The target is a ribosomal protein L7/L12 C-terminal domain-containing protein from Actinomycetota.

Target sequence: MTSTNDIYERLGALEQLVKHLYERTGVPMPDLAAIARNEVSARVRELVASGNKIGAIKAYRDETNVDLATATRVIESLYA

Starting antibody Fv, numbered sequentially along each chain: VH: EVQLQQSGPELVKPGASVKISCKASGYTLDGPFSNWMKQSPEKSLEWIGEINTRTGKTTDNQKFKAKATLTVDKSSSTAYMQLKSLTSEDSAVYYCARGMGLYWGQGTSVTVSS VL: DIVLTQSPASLAVSLGQRATISCRASESVLKDRYDSLQWYQQKPGQPPKVLIYANDLLGSGVPARFSGSGSGTDFSLNIHPVEEDDIAMYFCQQFAQYPWTFGGGTKLEIK

Backbone model:
């Protein structure tokens, strides 16, 4: 049984566990808001438009601190 | 984690055709691009082409345009490459890959013998 | 087509020392200040595994003893210190211009 309140409570717990793991490693935590909204900067959009997938992935990675797999997923999703 | 499973080895005669499958499984696949490569024993990797598994649109290496046809079954998330009019020069290991090289299938050996 | 020329074709290095593998492109792979060049490791019987994206970003689980240097047309993969697990083929690849192309490969051995 999964209510909307149960979902938010579980998400909150997971976010805290993830934050704890990143703190233990010393690795900067990714920008979760950018990931959730699948949003990219104007810089990244320009790189996508010019066909520079590798540049877009690196720029997105630099801006958001997401891992490479996540950056690749986001950038490739912008191509239709 | 994304996993790519290719169909098994093929031993065929000259002039035949083969169809290699590449099925994605594991986590939900995000990016739509599936790429295909050829690796012969004495040569480096060659890119054959890519297919957008969402739309079916391809970008092909002109060197392989007459040899290879890329298709997709959108319902099963399975990409296919058909090689036709096979000769001994087509004997190689063929790979599918996704995520700009992050995920590779295990390879499919194709042996063309007379 | 952009031709990638790797050198040497074969390299033997003592454990703990530095291995350097060269990749030269016939045309610049620098686009919008980013080098569209990747490095792969391939062990016998396995598919290639990405080591480095954009000659800069380490792949998942890749140790920091792997690094890329250079820009534009001249690139190097550096491995320091070399460990026994590094025995493999190494390839460069460009994503700057269709068709995508690979270097001819470099075999790394331990002497």
């Amino acid at each position: 049984m999964t209510s909307t309140n149960d979902i938010y409570e579980r998400l909150g717990a997971l976010e805290q566990l993830v934050k704890h793991l990143y703190e233990r490693t010393g690795v900067p935590m990714p920008d979760l808001a950018a990931i959730a909204r699948n949003e990219v900067s104007a810089r990244v959009r320009e790189l996508v438009a010019s066909g520079n997938k590798i540049g877009a992935i690196k720029a997105y990675r630099d801006e958001t601190n997401v891992d490479l797999a996540t950056a690749t997923r986001v950038i490739e999703s912008l191509y239709a | 984690e994304v996993q790519l499973q290719q169909s098994g080895p093929e031993l065929v005669k000259p002039g035949a055709s083969v169809k290699i499958s590449c099925k994605a499984s594991g986590y939900t696949l995000d990016g739509p691009f599936s790429n295909w490569m050829k690796q012969s024993p004495e040569k480096s990797l060659e890119w054959i082409g890519e297919i957008n598994t969402r739309t079916g649109k391809t970008t092909d290496n002109q060197k392989f345009k007459a040899k290879a046809t890329l298709t997709v079954d959108k319902s099963s998330s399975t990409a296919y490459m058909q090689l036709k009019s096979l000769t001994s020069e087509d004997s190689a290991v063929y790979y599918c890959a996704r995520g700009m090289g992050l995920y590779w299938g295990q390879g499919t050996s194709v042996t063309v013998s007379s | 087509d952009i031709v990638l020329t790797q050198s040497p074709a074969s390299l033997a290095v003592s454990l703990g020392q530095r291995a350097t593998i060269s990749c030269r492109a016939s045309e610049s792979v620098l686009k919008d200040r980013y080098d569209s060049l990747q490095w792969y490791q391939q062990k016998p019987g396995q598919p290639p595994k990405v080591l480095i994206y954009a000659n800069d970003l380490l792949g998942s689980g890749v140790p920091a003893r792997f690094s890329g240097s250079g820009s534009g047309t001249d690139f190097s993969l550096n491995i320091h210190p070399v460990e026994e697990d590094d025995i493999a083929m190494y390839f460069c690849q460009q994503f700057a211009q269709y068709p995508w192309t690979f270097g001819g490969g470099t075999k790394l051995e331990i002497k």

The structures and binding effects described here are all inferred by computation, and none has been observed experimentally.

## Heavy-chain Gly31

Heavy-chain G31F puts an aromatic ring in CDR-H1, where the glycine has no reliable contacts because the starting design cannot be placed on the target with confidence. Is the binder predicted to attach better after this change?

Yes, far better, and the variant becomes the working design. Phe31 lies against the target's Ala69, Thr72 and Arg73. These form a patch on one face of a helix, and the ring probably anchors the loop by covering their nonpolar parts, which glycine cannot do.

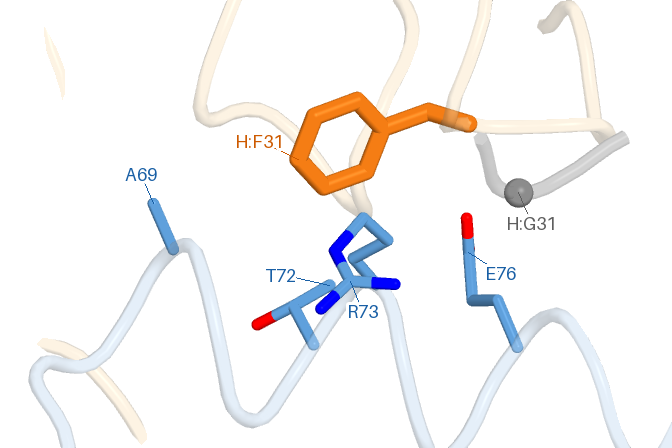
Heavy-chain G31F beside the target's Ala69, Thr72, Arg73 and Glu76, with the old side chain in gray, the new one in orange and target residues in blue. These views use one predicted model apiece and draw its polar contacts as dashes; only those that persist from model to model count as bonds in the text.

## Light-chain Asp32 and Arg33

This step pairs light-chain D32S and R33Y in CDR-L1. Asp32 rests on the target's Leu47 and hydrogen-bonds to its Asn52, while Arg33 sits near the like charge of its Arg43. Is the variant a stronger binder in the model?

No, it is predicted to bind about as well, so the working design stays. Ser32 only grazes the target's Leu47, Ser50 and Asn52, and Tyr33 finds no lasting partner. Elsewhere, heavy-chain Met100 reaches target Glu76 and light-chain Tyr53 hydrogen-bonds to target Arg61, but light-chain Asp56 loses its salt bridge to target Lys58. Relief from charge repulsion may be offset by the lost contacts.

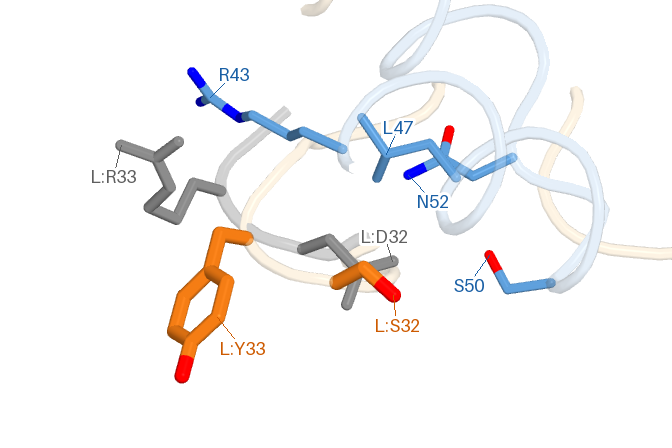
Light-chain D32S and R33Y with the target's Arg43, Leu47, Ser50 and Asn52.

## Heavy-chain Asp30 and light-chain Val29

Heavy-chain D30S alters a CDR-H1 residue that leans on the target's Arg73, and light-chain V29L alters a CDR-L1 residue with no regular target contact. Would dropping this pair mean missing a better binder?

Yes, predicted binding improves, and both changes enter the working design. Ser30 still touches Arg73, and Leu29 stays clear of the target. Heavy-chain Tyr27 now also meets target Arg73, and heavy-chain Met100 meets target Glu76. The loops may be settling more snugly, but neither change can be credited alone.

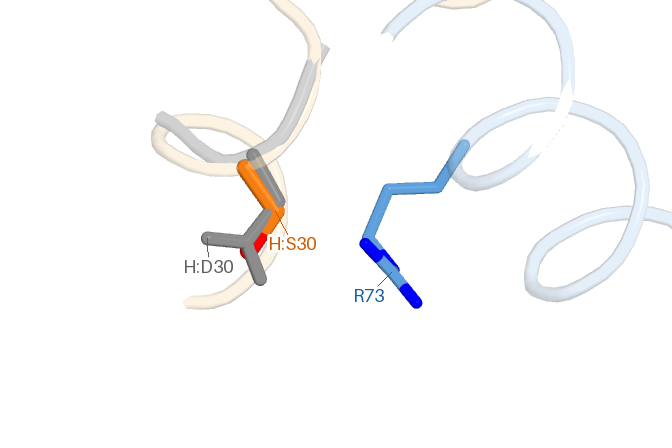
Heavy-chain D30S beside the target's Arg73.

## Heavy-chain Met100

Met100 in CDR-H3 nestles among the target's Lys53, Ile54, Thr72 and Glu76. How does heavy-chain M100R affect the modelled bound state?

It is greatly destabilised, and Met100 stays. The variant has no dependable placement on the target, so its contacts are unknown. Arginine might seem a good partner for Glu76, but it would also bring a bulky, positive group close to Lys53 and the nonpolar Ile54. The site probably suits a slim, uncharged chain better.

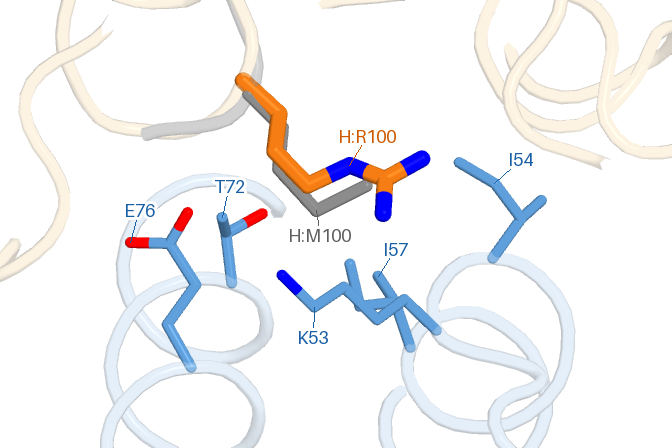
Heavy-chain M100R, overlaid on the working design's pose, with the target's Lys53, Ile54, Ile57, Thr72 and Glu76.

## Light-chain Tyr53

Tyr53, a framework residue next to CDR-L2, rests against the target's Leu68. After light-chain Y53D, is the binder expected to attach better?

No, about as before, and the change is not kept. Asp53 still touches Leu68, and light-chain Leu58 gains a backbone hydrogen bond to target Arg61. The ring seems dispensable here, although the new bond could be masking a loss.

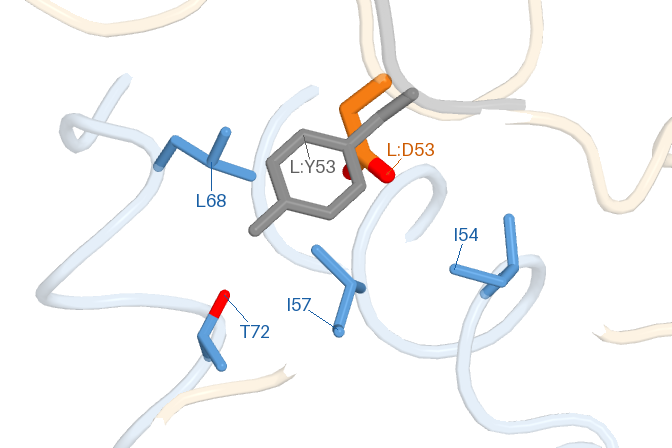
Light-chain Y53D with the target's Ile54, Ile57, Leu68 and Thr72.

## Heavy-chain Met100 again

Heavy-chain M100Y sets a ring in place of the methionine that touches the target's Lys53, Ile54, Thr72 and Glu76. Is this variant a stronger binder?

No, it is predicted to be weaker, so methionine remains. Tyr100 hydrogen-bonds to Lys53 and contacts that residue, Ile57 and Glu76 on the target, but gives up Ile54 and Thr72. A rigid ring apparently cannot follow the surface as methionine does, and the hydrogen bond does not make up the difference. Together with the arginine result, this points to a site that wants a flexible, nonpolar side chain.

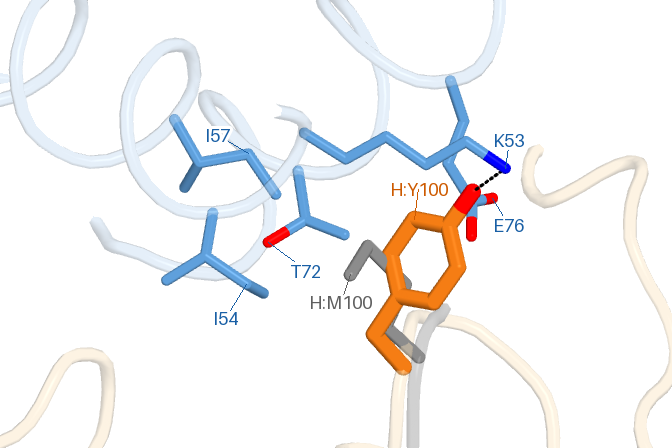
Heavy-chain M100Y among the target's Lys53, Ile54, Ile57, Thr72 and Glu76.

## Light-chain Asp56

Asp56 in CDR-L2 lies against the target's Lys58 and forms a salt bridge with it. Would leaving out light-chain D56Y mean passing over a better binder?

No, predicted binding declines, and Asp56 is retained. Tyr56 makes no consistent contact with the target. The likely cost is removing a negative charge near Lys58 with nothing in return. The bridge itself may not be the whole story, since it also disappears with light-chain D32S and R33Y at no net cost.

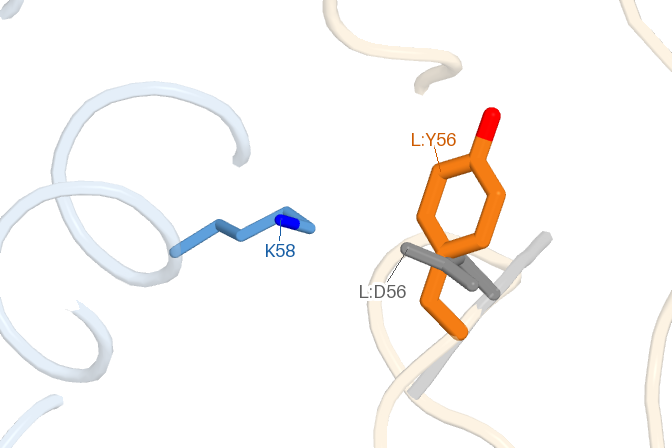
Light-chain D56Y near the target's Lys58.

## Heavy-chain Ser30

Heavy-chain S30A takes the hydroxyl off the serine that touches the target's Arg73. What is the computed impact on the bound state?

It is essentially unaltered, and the working design keeps Ser30. Ala30 touches Arg73 just as serine does. The hydroxyl therefore seems to add little, and either small side chain will serve.

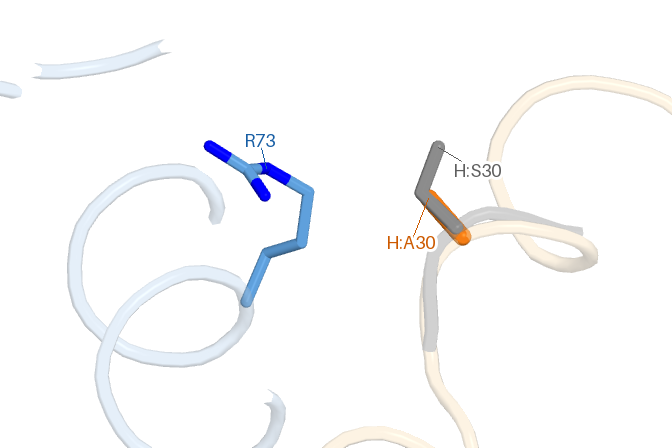
Heavy-chain S30A beside the target's Arg73.

## Light-chain Asp32 and Tyr34

Light-chain D32Y and Y34K come together in CDR-L1. In the working design, Asp32 touches the target's Leu47 and hydrogen-bonds to its Ser50. Tyr34 hydrogen-bonds to target Arg43 and lies across Leu47, Gly55 and Lys58. Does the binder attach better after these changes?

No, it is predicted to attach far less well, and both are discarded. No trustworthy pose emerges. The pair removes a negative charge and adds a positive one near the target's Arg43 and Lys58, so repulsion is plausible. Crowding by the ring at position 32 could also contribute, and this step cannot separate the effects.

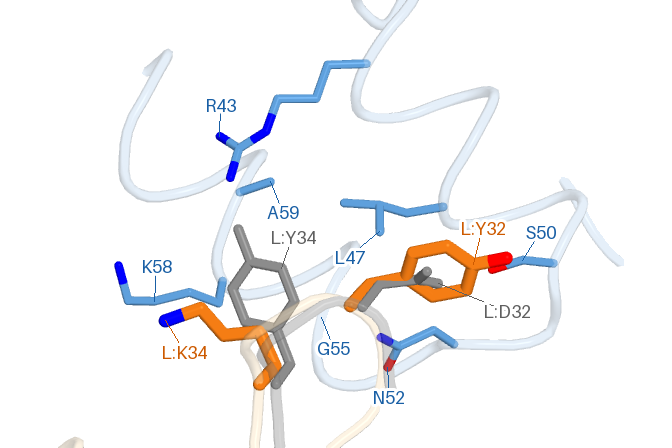
Light-chain Y34K and D32Y with the target's Arg43, Leu47, Ser50, Asn52, Gly55, Lys58 and Ala59.

## Heavy-chain Pro32 and light-chain Leu57

Heavy-chain P32V replaces a CDR-H1 proline that sits on the target's Glu76 and Ala80. Light-chain L57D replaces a CDR-L2 leucine that leans on its Lys58. Is the resulting variant predicted to be a stronger binder?

No, it binds about as well in the model, and neither change is adopted. Asp57 forms a salt bridge with Lys58. Val32 keeps proline's contacts and adds a backbone hydrogen bond to Glu76, plausibly using the amide hydrogen that proline lacks.

Neighbouring heavy-chain contacts also shift. Phe31 trades target Ala69 for Glu76, while Tyr27 picks up Ala69. Phe33 gains a backbone hydrogen bond to target Glu76 but leaves Ala80, and Met100 loses Glu76. The new polar bonds may simply balance the lost packing.

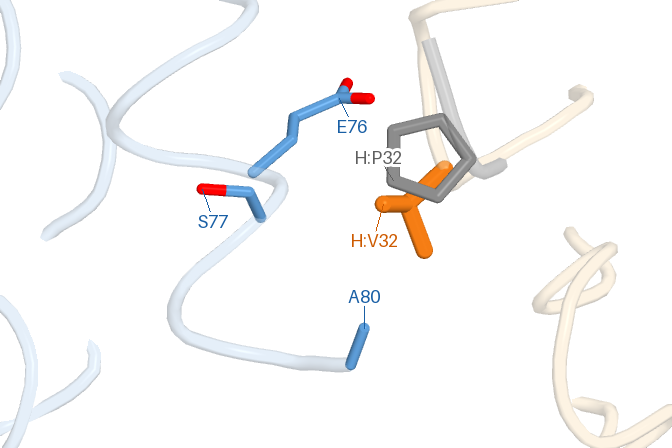
Heavy-chain P32V with the target's Glu76, Ser77 and Ala80.

## Light-chain Tyr53 and Ala54

Light-chain Y53R changes the framework residue on the target's Leu68, and light-chain A54L enlarges a CDR-L2 residue that just brushes its Ile54 and Lys58. Would setting this pair aside mean losing a better binder?

No, predicted binding falls sharply, and the working design stands. Locally the contacts look richer: Arg53 meets the target's Ile54 and Leu68 and hydrogen-bonds to its Thr72, while Leu54 presses on its Ile54 and Lys58. Heavy-chain Arg54 also reaches target Ala80, and light-chain Leu57 reaches target Leu68.

However, heavy-chain Met100 loses target Thr72 and Glu76, and heavy-chain Tyr27 loses target Arg73. The new side chains may push the heavy-chain loops out of place, or the added positive charge may be unwelcome. Neither change can be singled out.

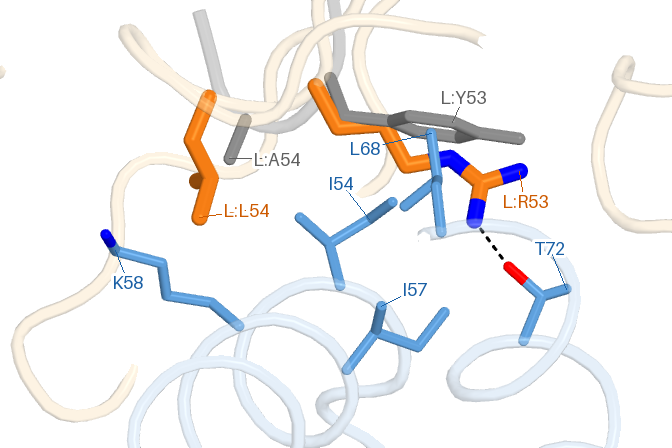
Light-chain Y53R and A54L with the target's Ile54, Ile57, Lys58, Leu68 and Thr72.

## Heavy-chain Tyr27

Tyr27 in CDR-H1 lies against the target's Arg73. What does heavy-chain Y27F, which removes only the hydroxyl, do to the bound state?

Its predicted stability is about the same, so tyrosine stays. Phe27 keeps Arg73 and also touches target Ala69. In this pose, the ring appears to supply the useful contact.

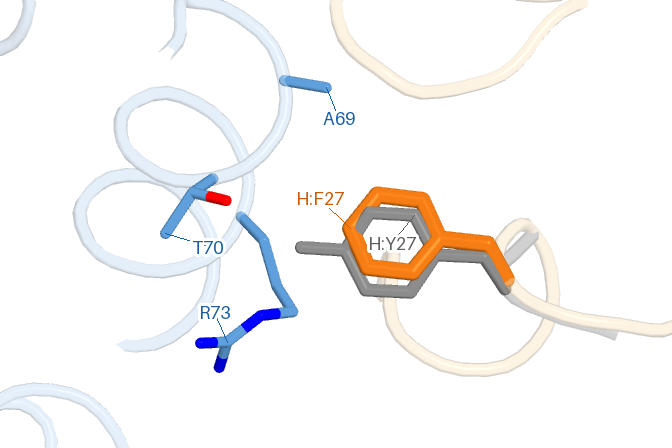
Heavy-chain Y27F with the target's Ala69, Thr70 and Arg73.

## Heavy-chain Phe31

Phe31 covers the target's Ala69, Thr72 and Arg73, and heavy-chain F31E exchanges it for an acid. Is the binder expected to attach better than before?

No, far less well, and Phe31 is kept. As with glycine here, the binder can no longer be positioned reliably. The chance to pair with Arg73 apparently cannot replace a broad nonpolar surface, and the target's nearby Glu76 may repel the new charge.

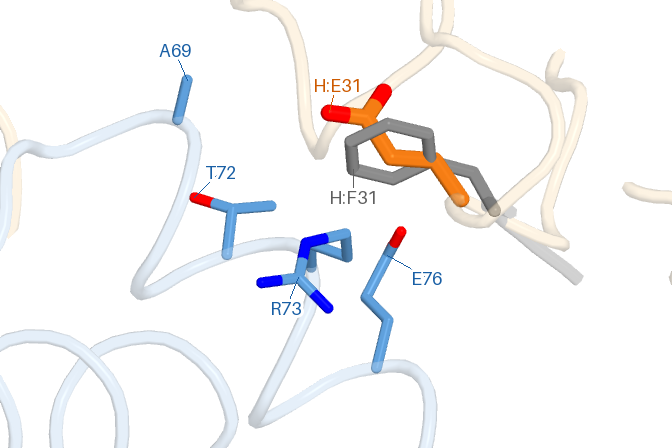
Heavy-chain F31E with the target's Ala69, Thr72, Arg73 and Glu76.

## Light-chain Phe95

Light-chain F95Y adds a hydroxyl to the CDR-L3 ring that rests on the target's Ile54. Does that make a stronger binder?

No, modelled binding is about equal, and the working design is unchanged. Tyr95 rests on Ile54 too. The shared ring probably does the work, with the hydroxyl finding no partner on the target.

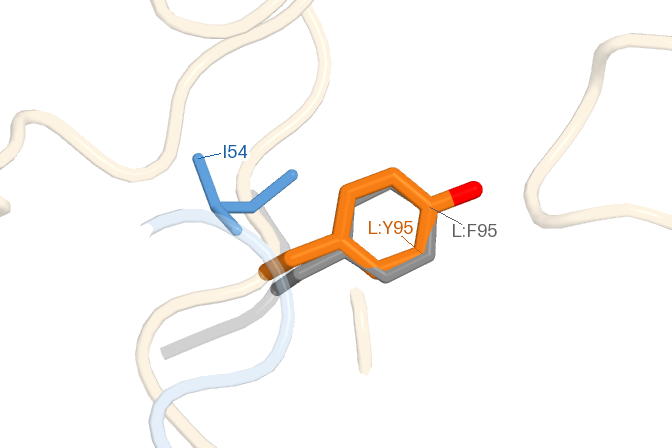
Light-chain F95Y beside the target's Ile54.

## Light-chain Tyr34

Light-chain Y34D replaces the tyrosine that hydrogen-bonds to the target's Arg43 and spans its Leu47, Gly55 and Lys58. Would dropping this change mean missing a better binder?

Yes, it is predicted to bind better, and it joins the working design. Asp34 stays against Gly55 and Lys58, forms a salt bridge with Lys58 and hydrogen-bonds to target Asn52. A short acid probably suits this positive patch, which fits the poor result for the pair containing lysine here.

Light-chain Asp56 gives up its own bridge to Lys58, light-chain Asp32 leaves target Leu47, and light-chain Arg33 is no longer close to target Arg43. Heavy-chain Tyr103 gains contact with target Ala69. Heavy-chain Tyr27 and light-chain Tyr53 form hydrogen bonds to target Thr70 and Arg61, respectively. Some of the benefit may come from this wider resettling.

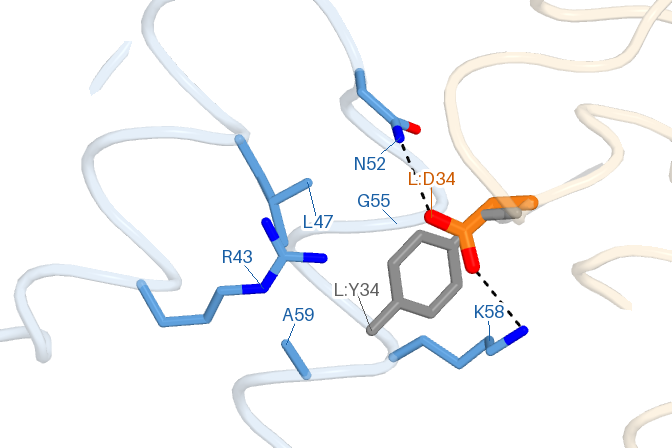
Light-chain Y34D with the target's Arg43, Leu47, Asn52, Gly55, Lys58 and Ala59.

## What the predictions favor

The best design carries heavy-chain D30S and G31F with light-chain V29L and Y34D. It is predicted to bind far better than the starting design, though confidence in its interface is only moderate.

Its sequence is: VH: EVQLQQSGPELVKPGASVKISCKASGYTLSFPFSNWMKQSPEKSLEWIGEINTRTGKTTDNQKFKAKATLTVDKSSSTAYMQLKSLTSEDSAVYYCARGMGLYWGQGTSVTVSS VL: DIVLTQSPASLAVSLGQRATISCRASESLLKDRDDSLQWYQQKPGQPPKVLIYANDLLGSGVPARFSGSGSGTDFSLNIHPVEEDDIAMYFCQQFAQYPWTFGGGTKLEIK

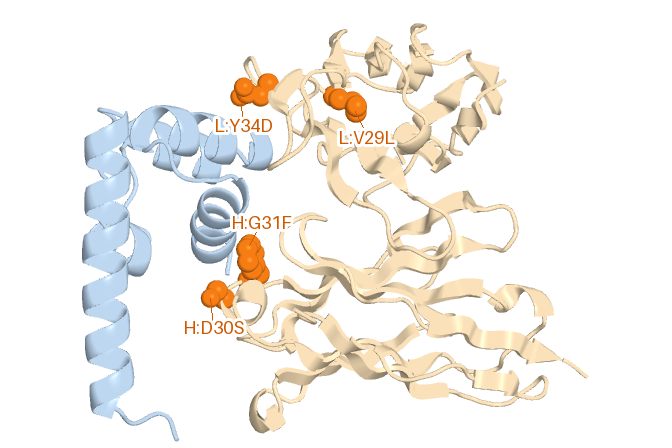
The whole final complex, with the target in pale blue, the binder in pale orange and side chains that differ from the start as orange spheres.

The predictions favor an aromatic ring at heavy-chain 31, over the target's Ala69, Thr72 and Arg73. They also favor a flexible, nonpolar methionine at heavy-chain 100, against the target's Lys53, Ile54, Ile57, Thr72 and Glu76. Around the target's Asn52 and Lys58, they prefer aspartate at light-chain 34, and aspartate also outperforms tyrosine at light-chain 56.

Other positions look more forgiving in the backgrounds tested. Serine or alanine serves at heavy-chain 30, either phenylalanine or tyrosine at heavy-chain 27 and light-chain 95, and tyrosine or aspartate at light-chain 53.

The models argue against glycine or glutamate at heavy-chain 31, and against arginine or tyrosine at heavy-chain 100. They also disfavor the light-chain pairs D32Y with Y34K and Y53R with A54L, each of which adds positive charge near a target surface already rich in it. An extra hydrogen bond or salt bridge is not expected to help when it comes at the cost of the heavy-chain packing.